Student: What is the target, and where does the binder sit on it?

Tutor: The target is a protein called Regulator, possibly just one domain of it. Its site is a largely helical stretch toward the C-terminus, where hydrophobic side chains lie among charged ones. A minibinder of 66 residues lays its two helices along this surface.

Student: Here is the target sequence: MKEKTHQINHPQVQRLNEVLELKKLTKSDMARICGVSAQSVNNWFVRGTIGKSSAIKLADALGVSLEWLLGQDVGKKDGLKPDEQRLLELYRQLPEEEQQNMLRIFALRLKELDELYDKYMKGRIRSQDD

And here is the starting binder: MSPRARIRRIAAETRQEIADDLMDAAAEVVRRQRRREGVAGARRVIFRKLGRALRRARRQMERAAQ

Co-folded model of the target and the binder:
């Protein structure tokens, strides 16, 4: 069998793979964005390290947090993760009326989920504490 | 798995499903706008799509709490 061996638990490798999926990129696209050889990009995925200059170019071109891309534990205030950036890109394409409608529906659905969670976590469960 | 653990998992999975559905809904409205289709129907589709996740979560949490 031909297998795809995953590199063990390098946060930078995981985040590079996530970027490929969310932004629909190839490794060749990354090489072009960063101005480096395809071999250099392949080494990023093998070794779990990307040079700071390349990481800056990639983060800027794709609109994601540099610190997140480099594998650091960062909150949203340090930048946007790829899925957050994709959501914002879609939102900005909506007409203003649809933007407001989307925000209202999203907020309503999250509030409803929080109410369901609270109902079943705090009021109806008799058998266990967390 | 304890009932509390099941309910936490259902909530987390539902939040992800709502986020995925939101992205799909935004893409659908953008597509209709580009094709110059009316967006009022898209609003109804969006409302229904986002609501399904909550109805499923309610049923799952009810079962987990019994």
């Amino acid at each position: 069998m031909k297998e795809k061996t995953h590199q063990i638990n390098h946060p930078q490798v995981q985040r590079l793979n996530e970027v490929l999926e969310l932004k629909k990129l190839t490794k060749s696209d990354m090489a072009r964005i960063c101005g480096v050889s395809a071999q250099s990009v392949n080494n990023w995925f093998v070794r779990g390290t990307i040079g700071k200059s390349s990481a800056i170019k990639l983060a800027d071109a794709l609109g994601v947090s540099l610190e997140w891309l480099l594998g650091q534990d960062v909150g949203k205030k340090d930048g946007l993760k790829p899925d957050e950036q994709r959501l914002l890109e879609l939102y900005r394409q909506l007409p203003e009326e649809e933007q407001q409608n989307m925000l209202r529906i999203f907020a309503l659905r999250l509030k409803e989920l929080d109410e369901l969670y609270d109902k079943y976590m705090k009021g109806r469960i008799r058998s266990q504490d967390d | 798995m304890s009932p509390r653990a099941r309910i936490r998992r259902i909530a987390a999975e539902t939040r992800q499903e709502i986020a995925d559905d939101l992205m799909d809904a935004a893409a659908e409205v953008v597509r209709r706008q580009r094709r110059r289709e009316g967006v009022a129907g898209a609003r109804r589709v969006i409302f229904r799509k986002l609501g399904r996740a909550l109805r499923r979560a309610r049923r799952q949490m009810e079962r987990a709490a019994q």

How do they fit together?

Tutor: Every structure here is computed, and each mutation's effect is inferred from the predicted interface, with nothing measured. The binder's first helix runs from target M121 and Y117, past L113 and F106, to L90 and P95. Its second helix returns from target E98, past I105 and R109, to Y120.

Student: What happens with A25L in the binder's first helix and L54F in its second?

Tutor: The candidate ranks about level with the start, which stays the best design so far. Originally, binder A25 grazes target M102, and L54 rests against target R109, E112 and L113. The variant cannot be placed reliably, so what the larger side chains do is unclear.

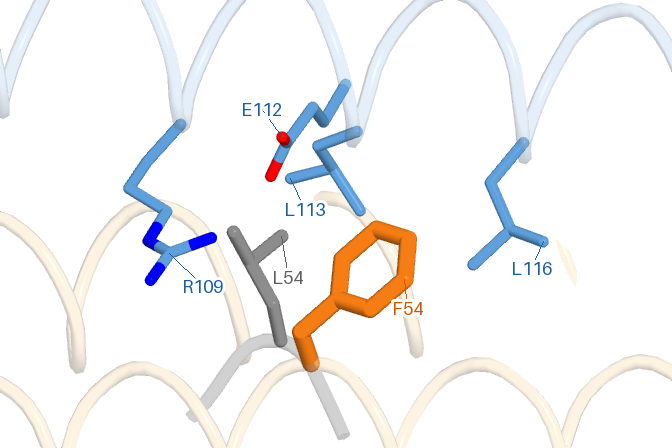
L54F beside target R109, E112, L113 and L116, with the old side chain gray, the new one orange and target residues blue. These views use one predicted model apiece and draw its polar contacts as dashes; the description keeps to bonds found in a majority of the models.

Student: And R43I with L54Q, both in the second helix?

Tutor: Predicted binding is reduced. Isoleucine cannot keep the salt bridges from binder R43 to target E97 and E98, and glutamine puts a polar amide where leucine meets target L113. Either could matter, but the mutations come together and the new pose is uncertain.

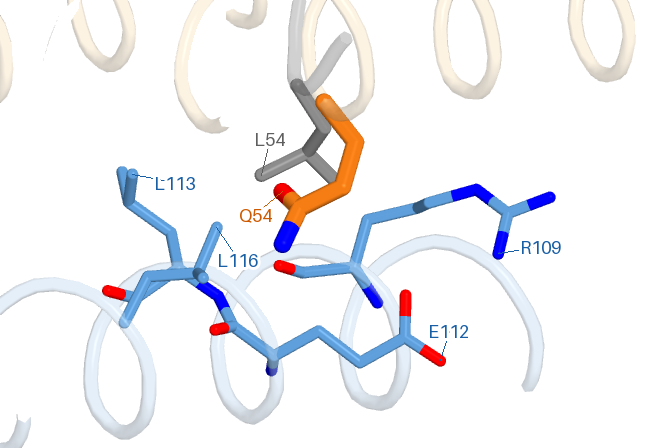
L54Q with target R109, E112, L113 and L116.

Student: What about R43D alone?

Tutor: It ranks lower than the start. There is no dependable pose, but the likely cause is charge: aspartate replaces a positive partner for target E97 and E98 with a negative group that would repel them.

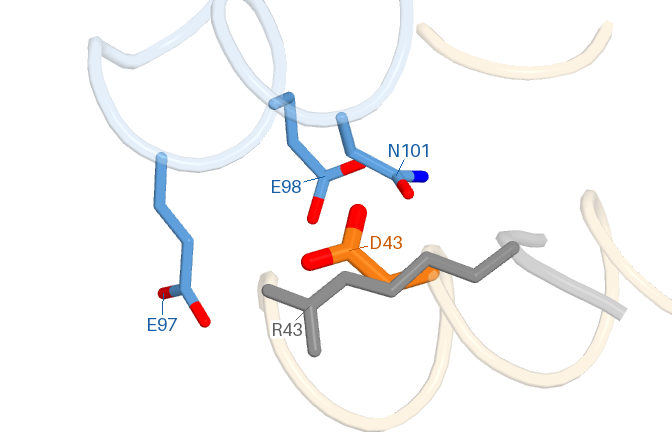
R43D laid onto the earlier design's pose, near target E97, E98 and N101.

Student: How does A26E, in the first helix, fare?

Tutor: It is computed to be unfavorable. Binder A26 sits against target L90. The glutamate's placement is uncertain, though pressing a carboxylate against leucine would plausibly cost it water and offer nothing in return.

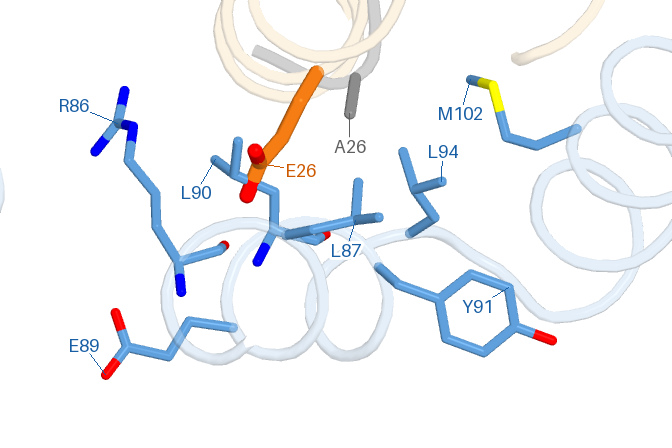
A26E laid onto the earlier design's pose, among target L87, L90, Y91, L94 and M102.

Student: What does L54R do?

Tutor: This candidate also ranks lower. Leucine offers a nonpolar surface to target L113 and the stems of R109 and E112. Arginine might pair with E112, but would also bring positive charge near R109. Without a trustworthy pose, that repulsion remains a guess.

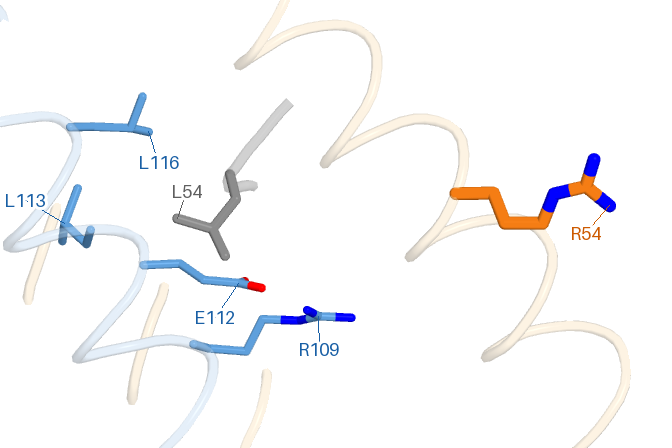
L54R laid onto the earlier design's pose, beside target R109, E112, L113 and L116.

Student: And F47L, in the second helix?

Tutor: Predicted binding is essentially unchanged, so the start is kept. Binder F47 touches target I105 and R109, with a backbone hydrogen bond to R109. Leucine retains only the I105 contact, which suggests the ring is dispensable here.

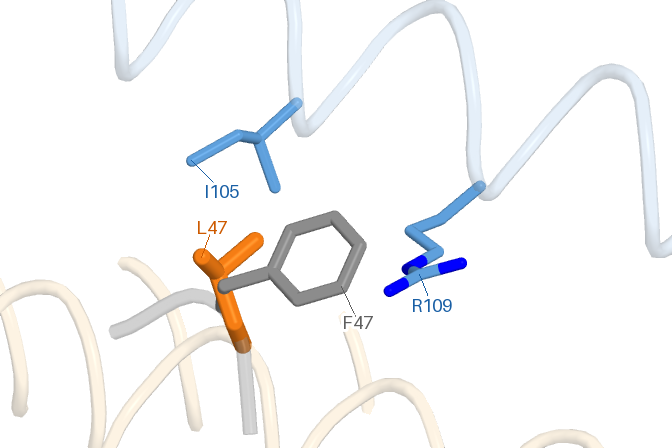
F47L with target I105 and R109.

Student: What comes of M23I, in the first helix?

Tutor: Predicted binding is greatly improved, and this becomes the best design so far. Methionine lies against target R86, L87 and L90; isoleucine keeps R86 and L87 and trades L90 for D83. A shorter, less flexible hydrophobic side chain may settle there more readily. Elsewhere, binder L50 gains target F106, but binder D20 approaches the like-charged target D83 and R43 loses its salt bridge to target E98. The contacts therefore explain the size of the gain poorly.

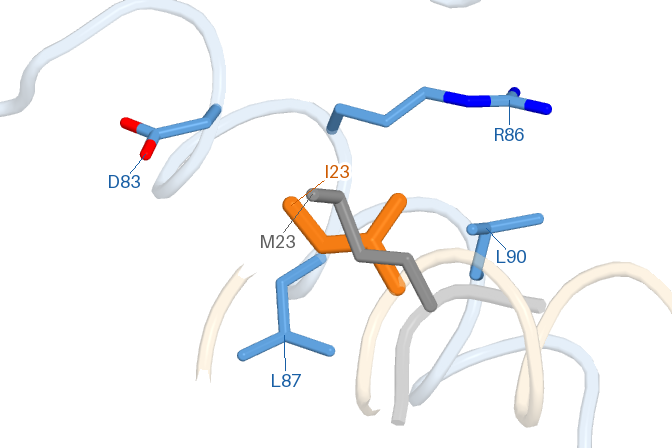
M23I with target D83, R86, L87 and L90.

Student: With I23 in place, what about A19F, one turn away?

Tutor: It ranks far higher and is carried forward. Alanine makes no lasting contact, whereas phenylalanine reaches target D83, E84 and L87. The ring probably fills unused space, covering the leucine and the nonpolar parts of the acidic residues. Binder R43 also regains salt bridges to target E97 and E98, and I7 picks up target I125, while V39 leaves target E98 and L50 leaves target F106.

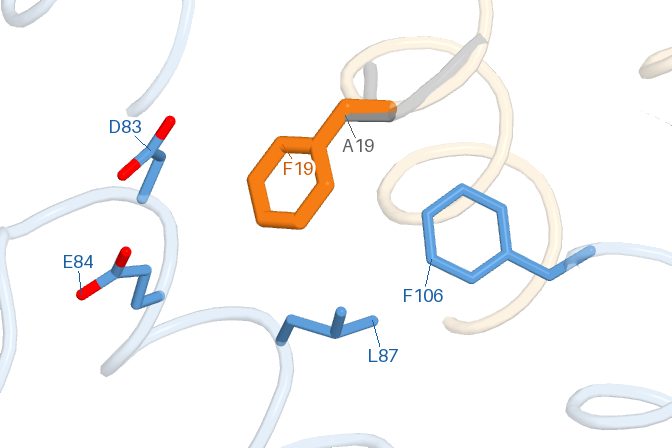
A19F with target D83, E84, L87 and F106.

Student: And the same substitution further along, A26F?

Tutor: That reduces predicted binding, so alanine stays. Binder A26 here touches target L90 and M102, and the ring adds L87, Y91 and L94. However, binder L22 loses target M102 and binder I46 loses target I105. Bulk at an already close approach may disturb the neighboring fit, so a longer list of contacts need not help.

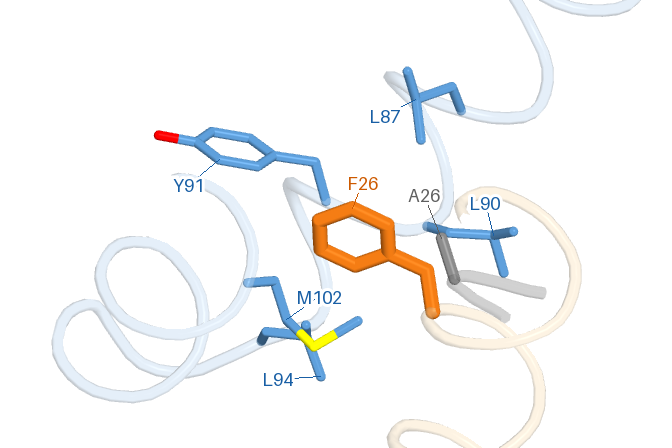
A26F among target L87, L90, Y91, L94 and M102.

Student: How do I46F and L50T do together in the second helix?

Tutor: The pair is computed to be favorable, and both join the best design so far. Binder I46 touches target I105, while F46 spans I105 and F106. T50 keeps leucine's contact with target R109 and adds a hydrogen bond to it. Binder V29 and V39 gain target E98, although R43 loses its bridge to target E97. Aromatic packing and the hydroxyl could each help; the credit cannot be divided.

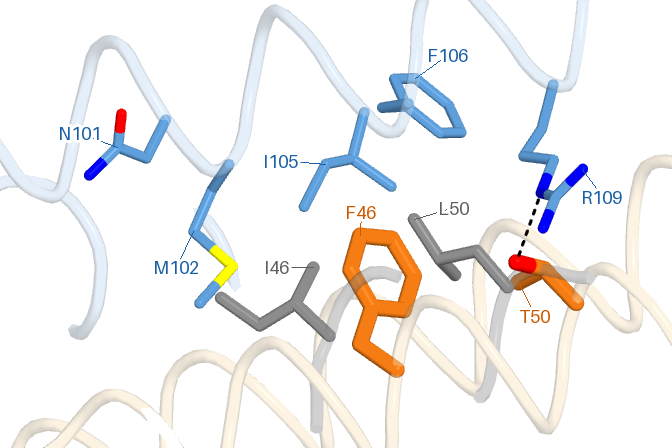
I46F and L50T with target N101, M102, I105, F106 and R109.

Student: What is the effect of A25R?

Tutor: The candidate ranks lower. Binder A25 rests on target M102, which arginine only brushes. A charge may be unwelcome beside that nonpolar side chain, though the contacts say little more.

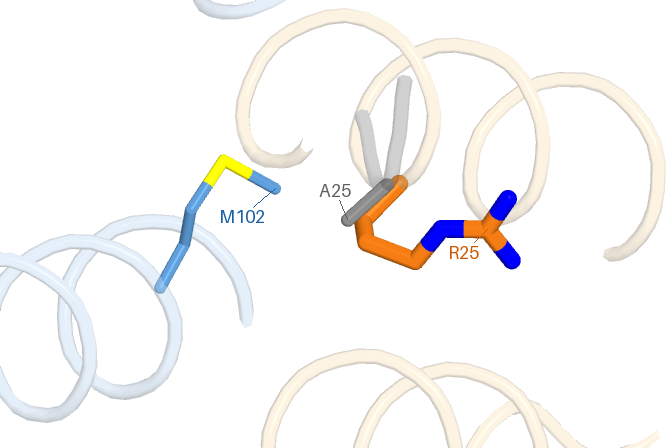
A25R beside target M102.

Student: And F46E?

Tutor: Predicted binding is reduced. The ring's packing against target I105 and F106 disappears, and glutamate finds no stable partner. Farther off, some contacts form and others break, including the salt bridge from binder R15 to target D114. The I105 and F106 patch appears to need a hydrophobic partner.

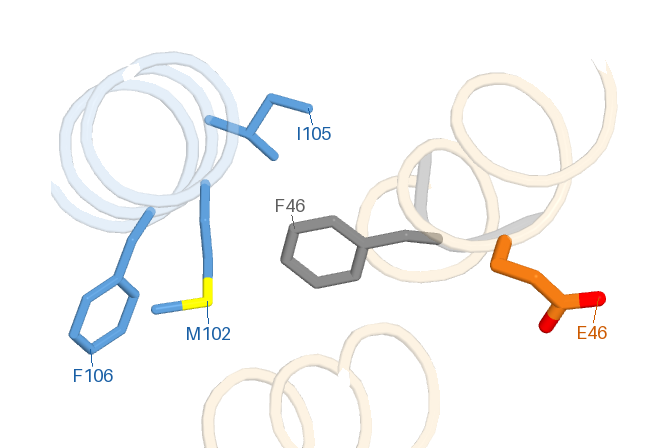
F46E with target M102, I105 and F106.

Student: What about E62Y, near the binder's C-terminus?

Tutor: It ranks about the same and is not kept. Both side chains lie against target Y120, but tyrosine lacks glutamate's hydrogen bond to it. That bond may be worth little, or ring packing may compensate.

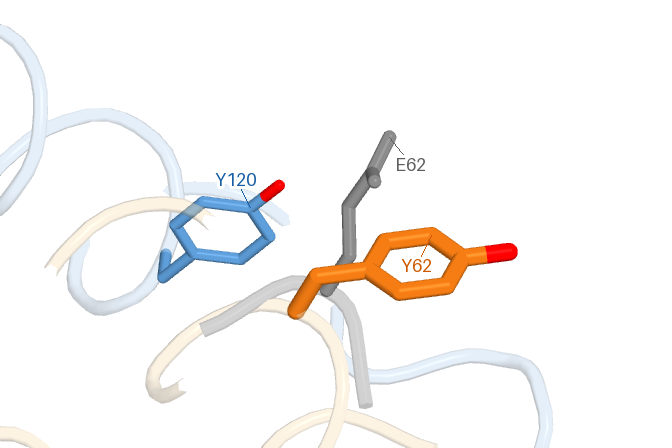
E62Y beside target Y120.

Student: How does A25L fare on its own?

Tutor: Predicted binding is about unchanged, so A25 remains. Leucine gives up target M102 for a glancing touch on I105. Among other shifts, binder Q16 gains a hydrogen bond to target D83 and R15 loses its packing with target L113. Since leucine can leave M102 without penalty, arginine's trouble here more likely comes from its charge or length.

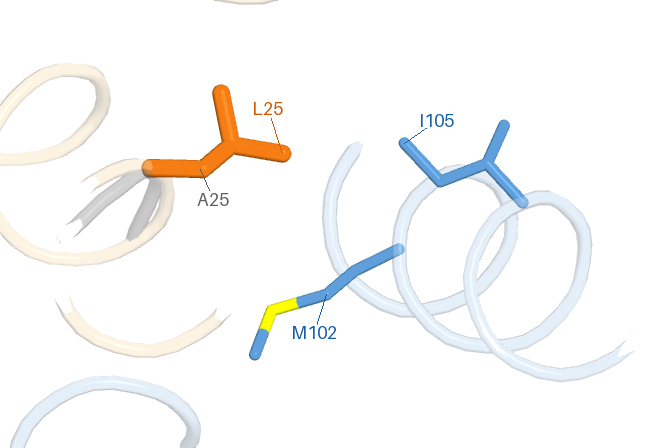
A25L with target M102 and I105.

Student: And M61Y, late in the second helix?

Tutor: It is computed to be roughly neutral, and methionine stays. Either residue meets target L116, Y117 and Y120, so the ring reaches no new partner. The bond from binder Q16 to target D83 appears, while I7 loses target Y120 and R15 loses target L113.

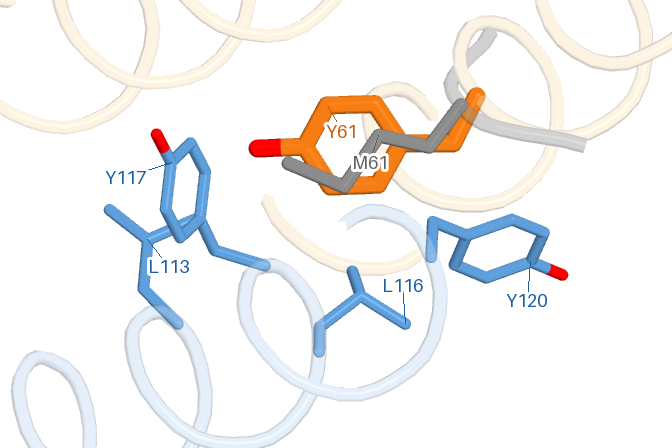
M61Y with target L113, L116, Y117 and Y120.

Student: What does R34K do at the end of the first helix?

Tutor: The ranking hardly moves, so arginine is retained. Binder R34 hydrogen-bonds to target Q93, which lysine scarcely reaches. That peripheral bond may matter little, or the new one between binder Q16 and target D83 may offset its loss.

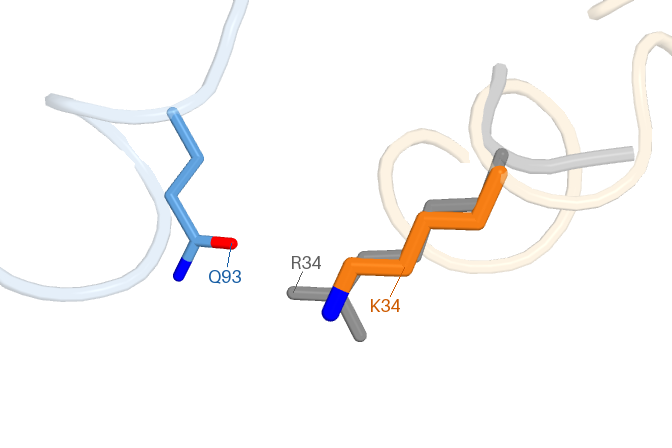
R34K beside target Q93.

Student: And R4Y, at that helix's other end?

Tutor: Predicted binding is effectively unchanged, and the mutation is left out. Binder R4 lies against target M121 and I125 and hydrogen-bonds to the M121 backbone. Tyrosine keeps the packing, adds target R124 and Q128, and bonds to Q128 instead, while binder R8 loses target Y117. Contacts so near the target's terminus may be too mobile to add much.

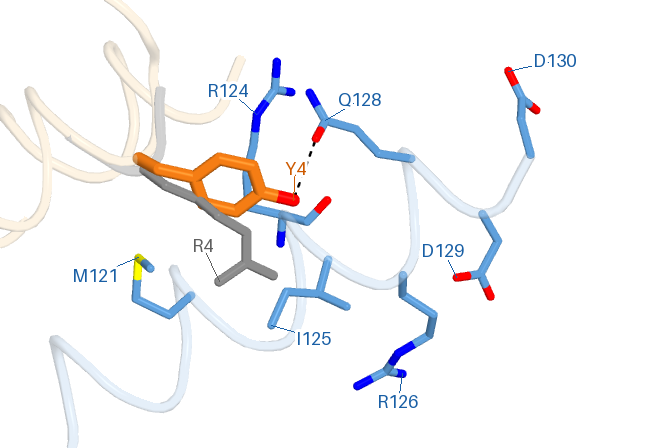
R4Y with target M121, R124, I125 and Q128.

Student: What happens with L54V?

Tutor: It ranks alongside the best design so far, which keeps leucine. Valine holds target R109 but falls short of E112 and L113, and binder R15 loses target L113 and D114. Given the lower rank of L54R in the starting design, staying nonpolar may matter more here than reach.

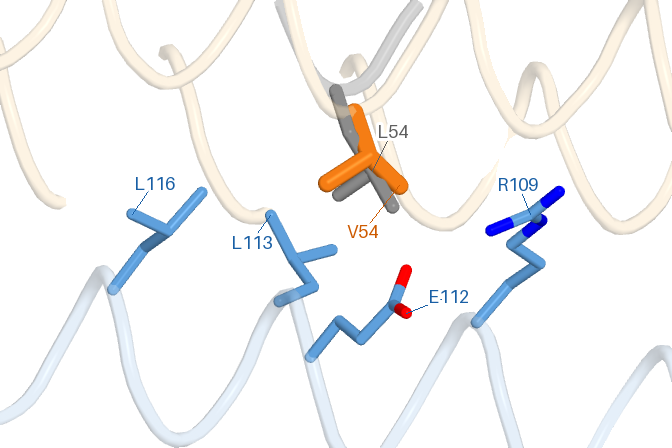
L54V with target R109, E112, L113 and L116.

Student: And R4H?

Tutor: There is no appreciable change in predicted binding, so R4 stays. Histidine preserves packing with target M121 and I125 without the backbone hydrogen bond. As with tyrosine, that bond seems optional.

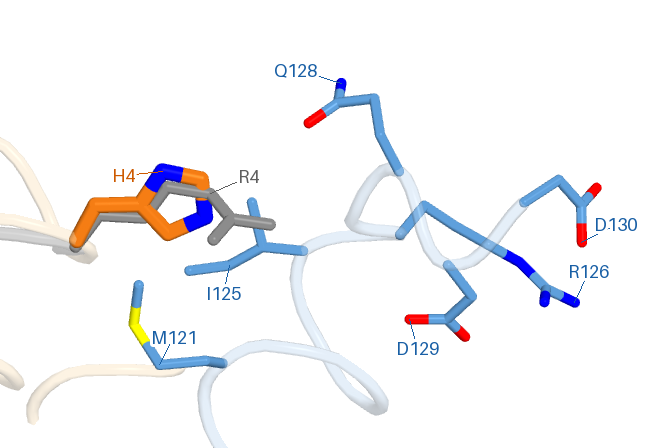
R4H with target M121, I125 and Q128.

Student: Which design ranks highest overall?

Tutor: The one carrying A19F, M23I, I46F and L50T. It ranks far higher than the start, and its interface is predicted with confidence.

Its sequence is: MSPRARIRRIAAETRQEIFDDLIDAAAEVVRRQRRREGVAGARRVFFRKTGRALRRARRQMERAAQ

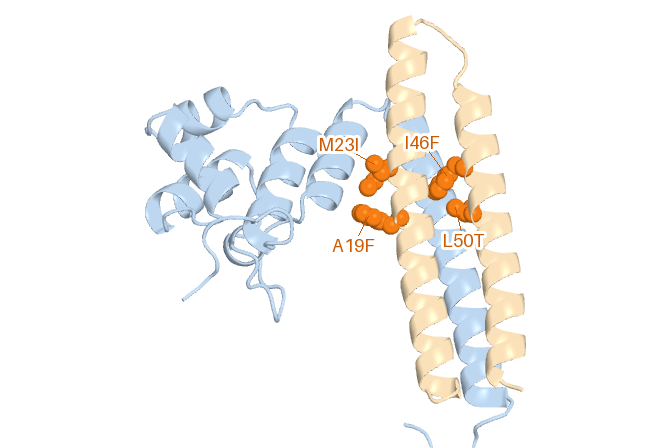
The whole final complex, with the target pale blue, the binder pale orange and side chains that differ from the start as orange spheres.

Student: So what does this target want from a binder?

Tutor: The predictions favor hydrophobic side chains sized to their places. The largest gains come around target D83 and L87, with an aromatic ring at binder position 19 and isoleucine at 23. They also favor F46 over target I105 and F106, combined with T50 bonding to target R109. Binder position 26 does best small, against target L90, and position 43 positive, near target E97 and E98.

Binder I7, A11, I18 and L22 continue the nonpolar face, though no mutation tests them. Position 54 accepts leucine or valine, and the substitutions at 4, 34, 47, 61 and 62 make little computed difference. The predictions argue against glutamate at 26 or 46, arginine at 25 or 54, aspartate at 43, and a bulky ring at 26.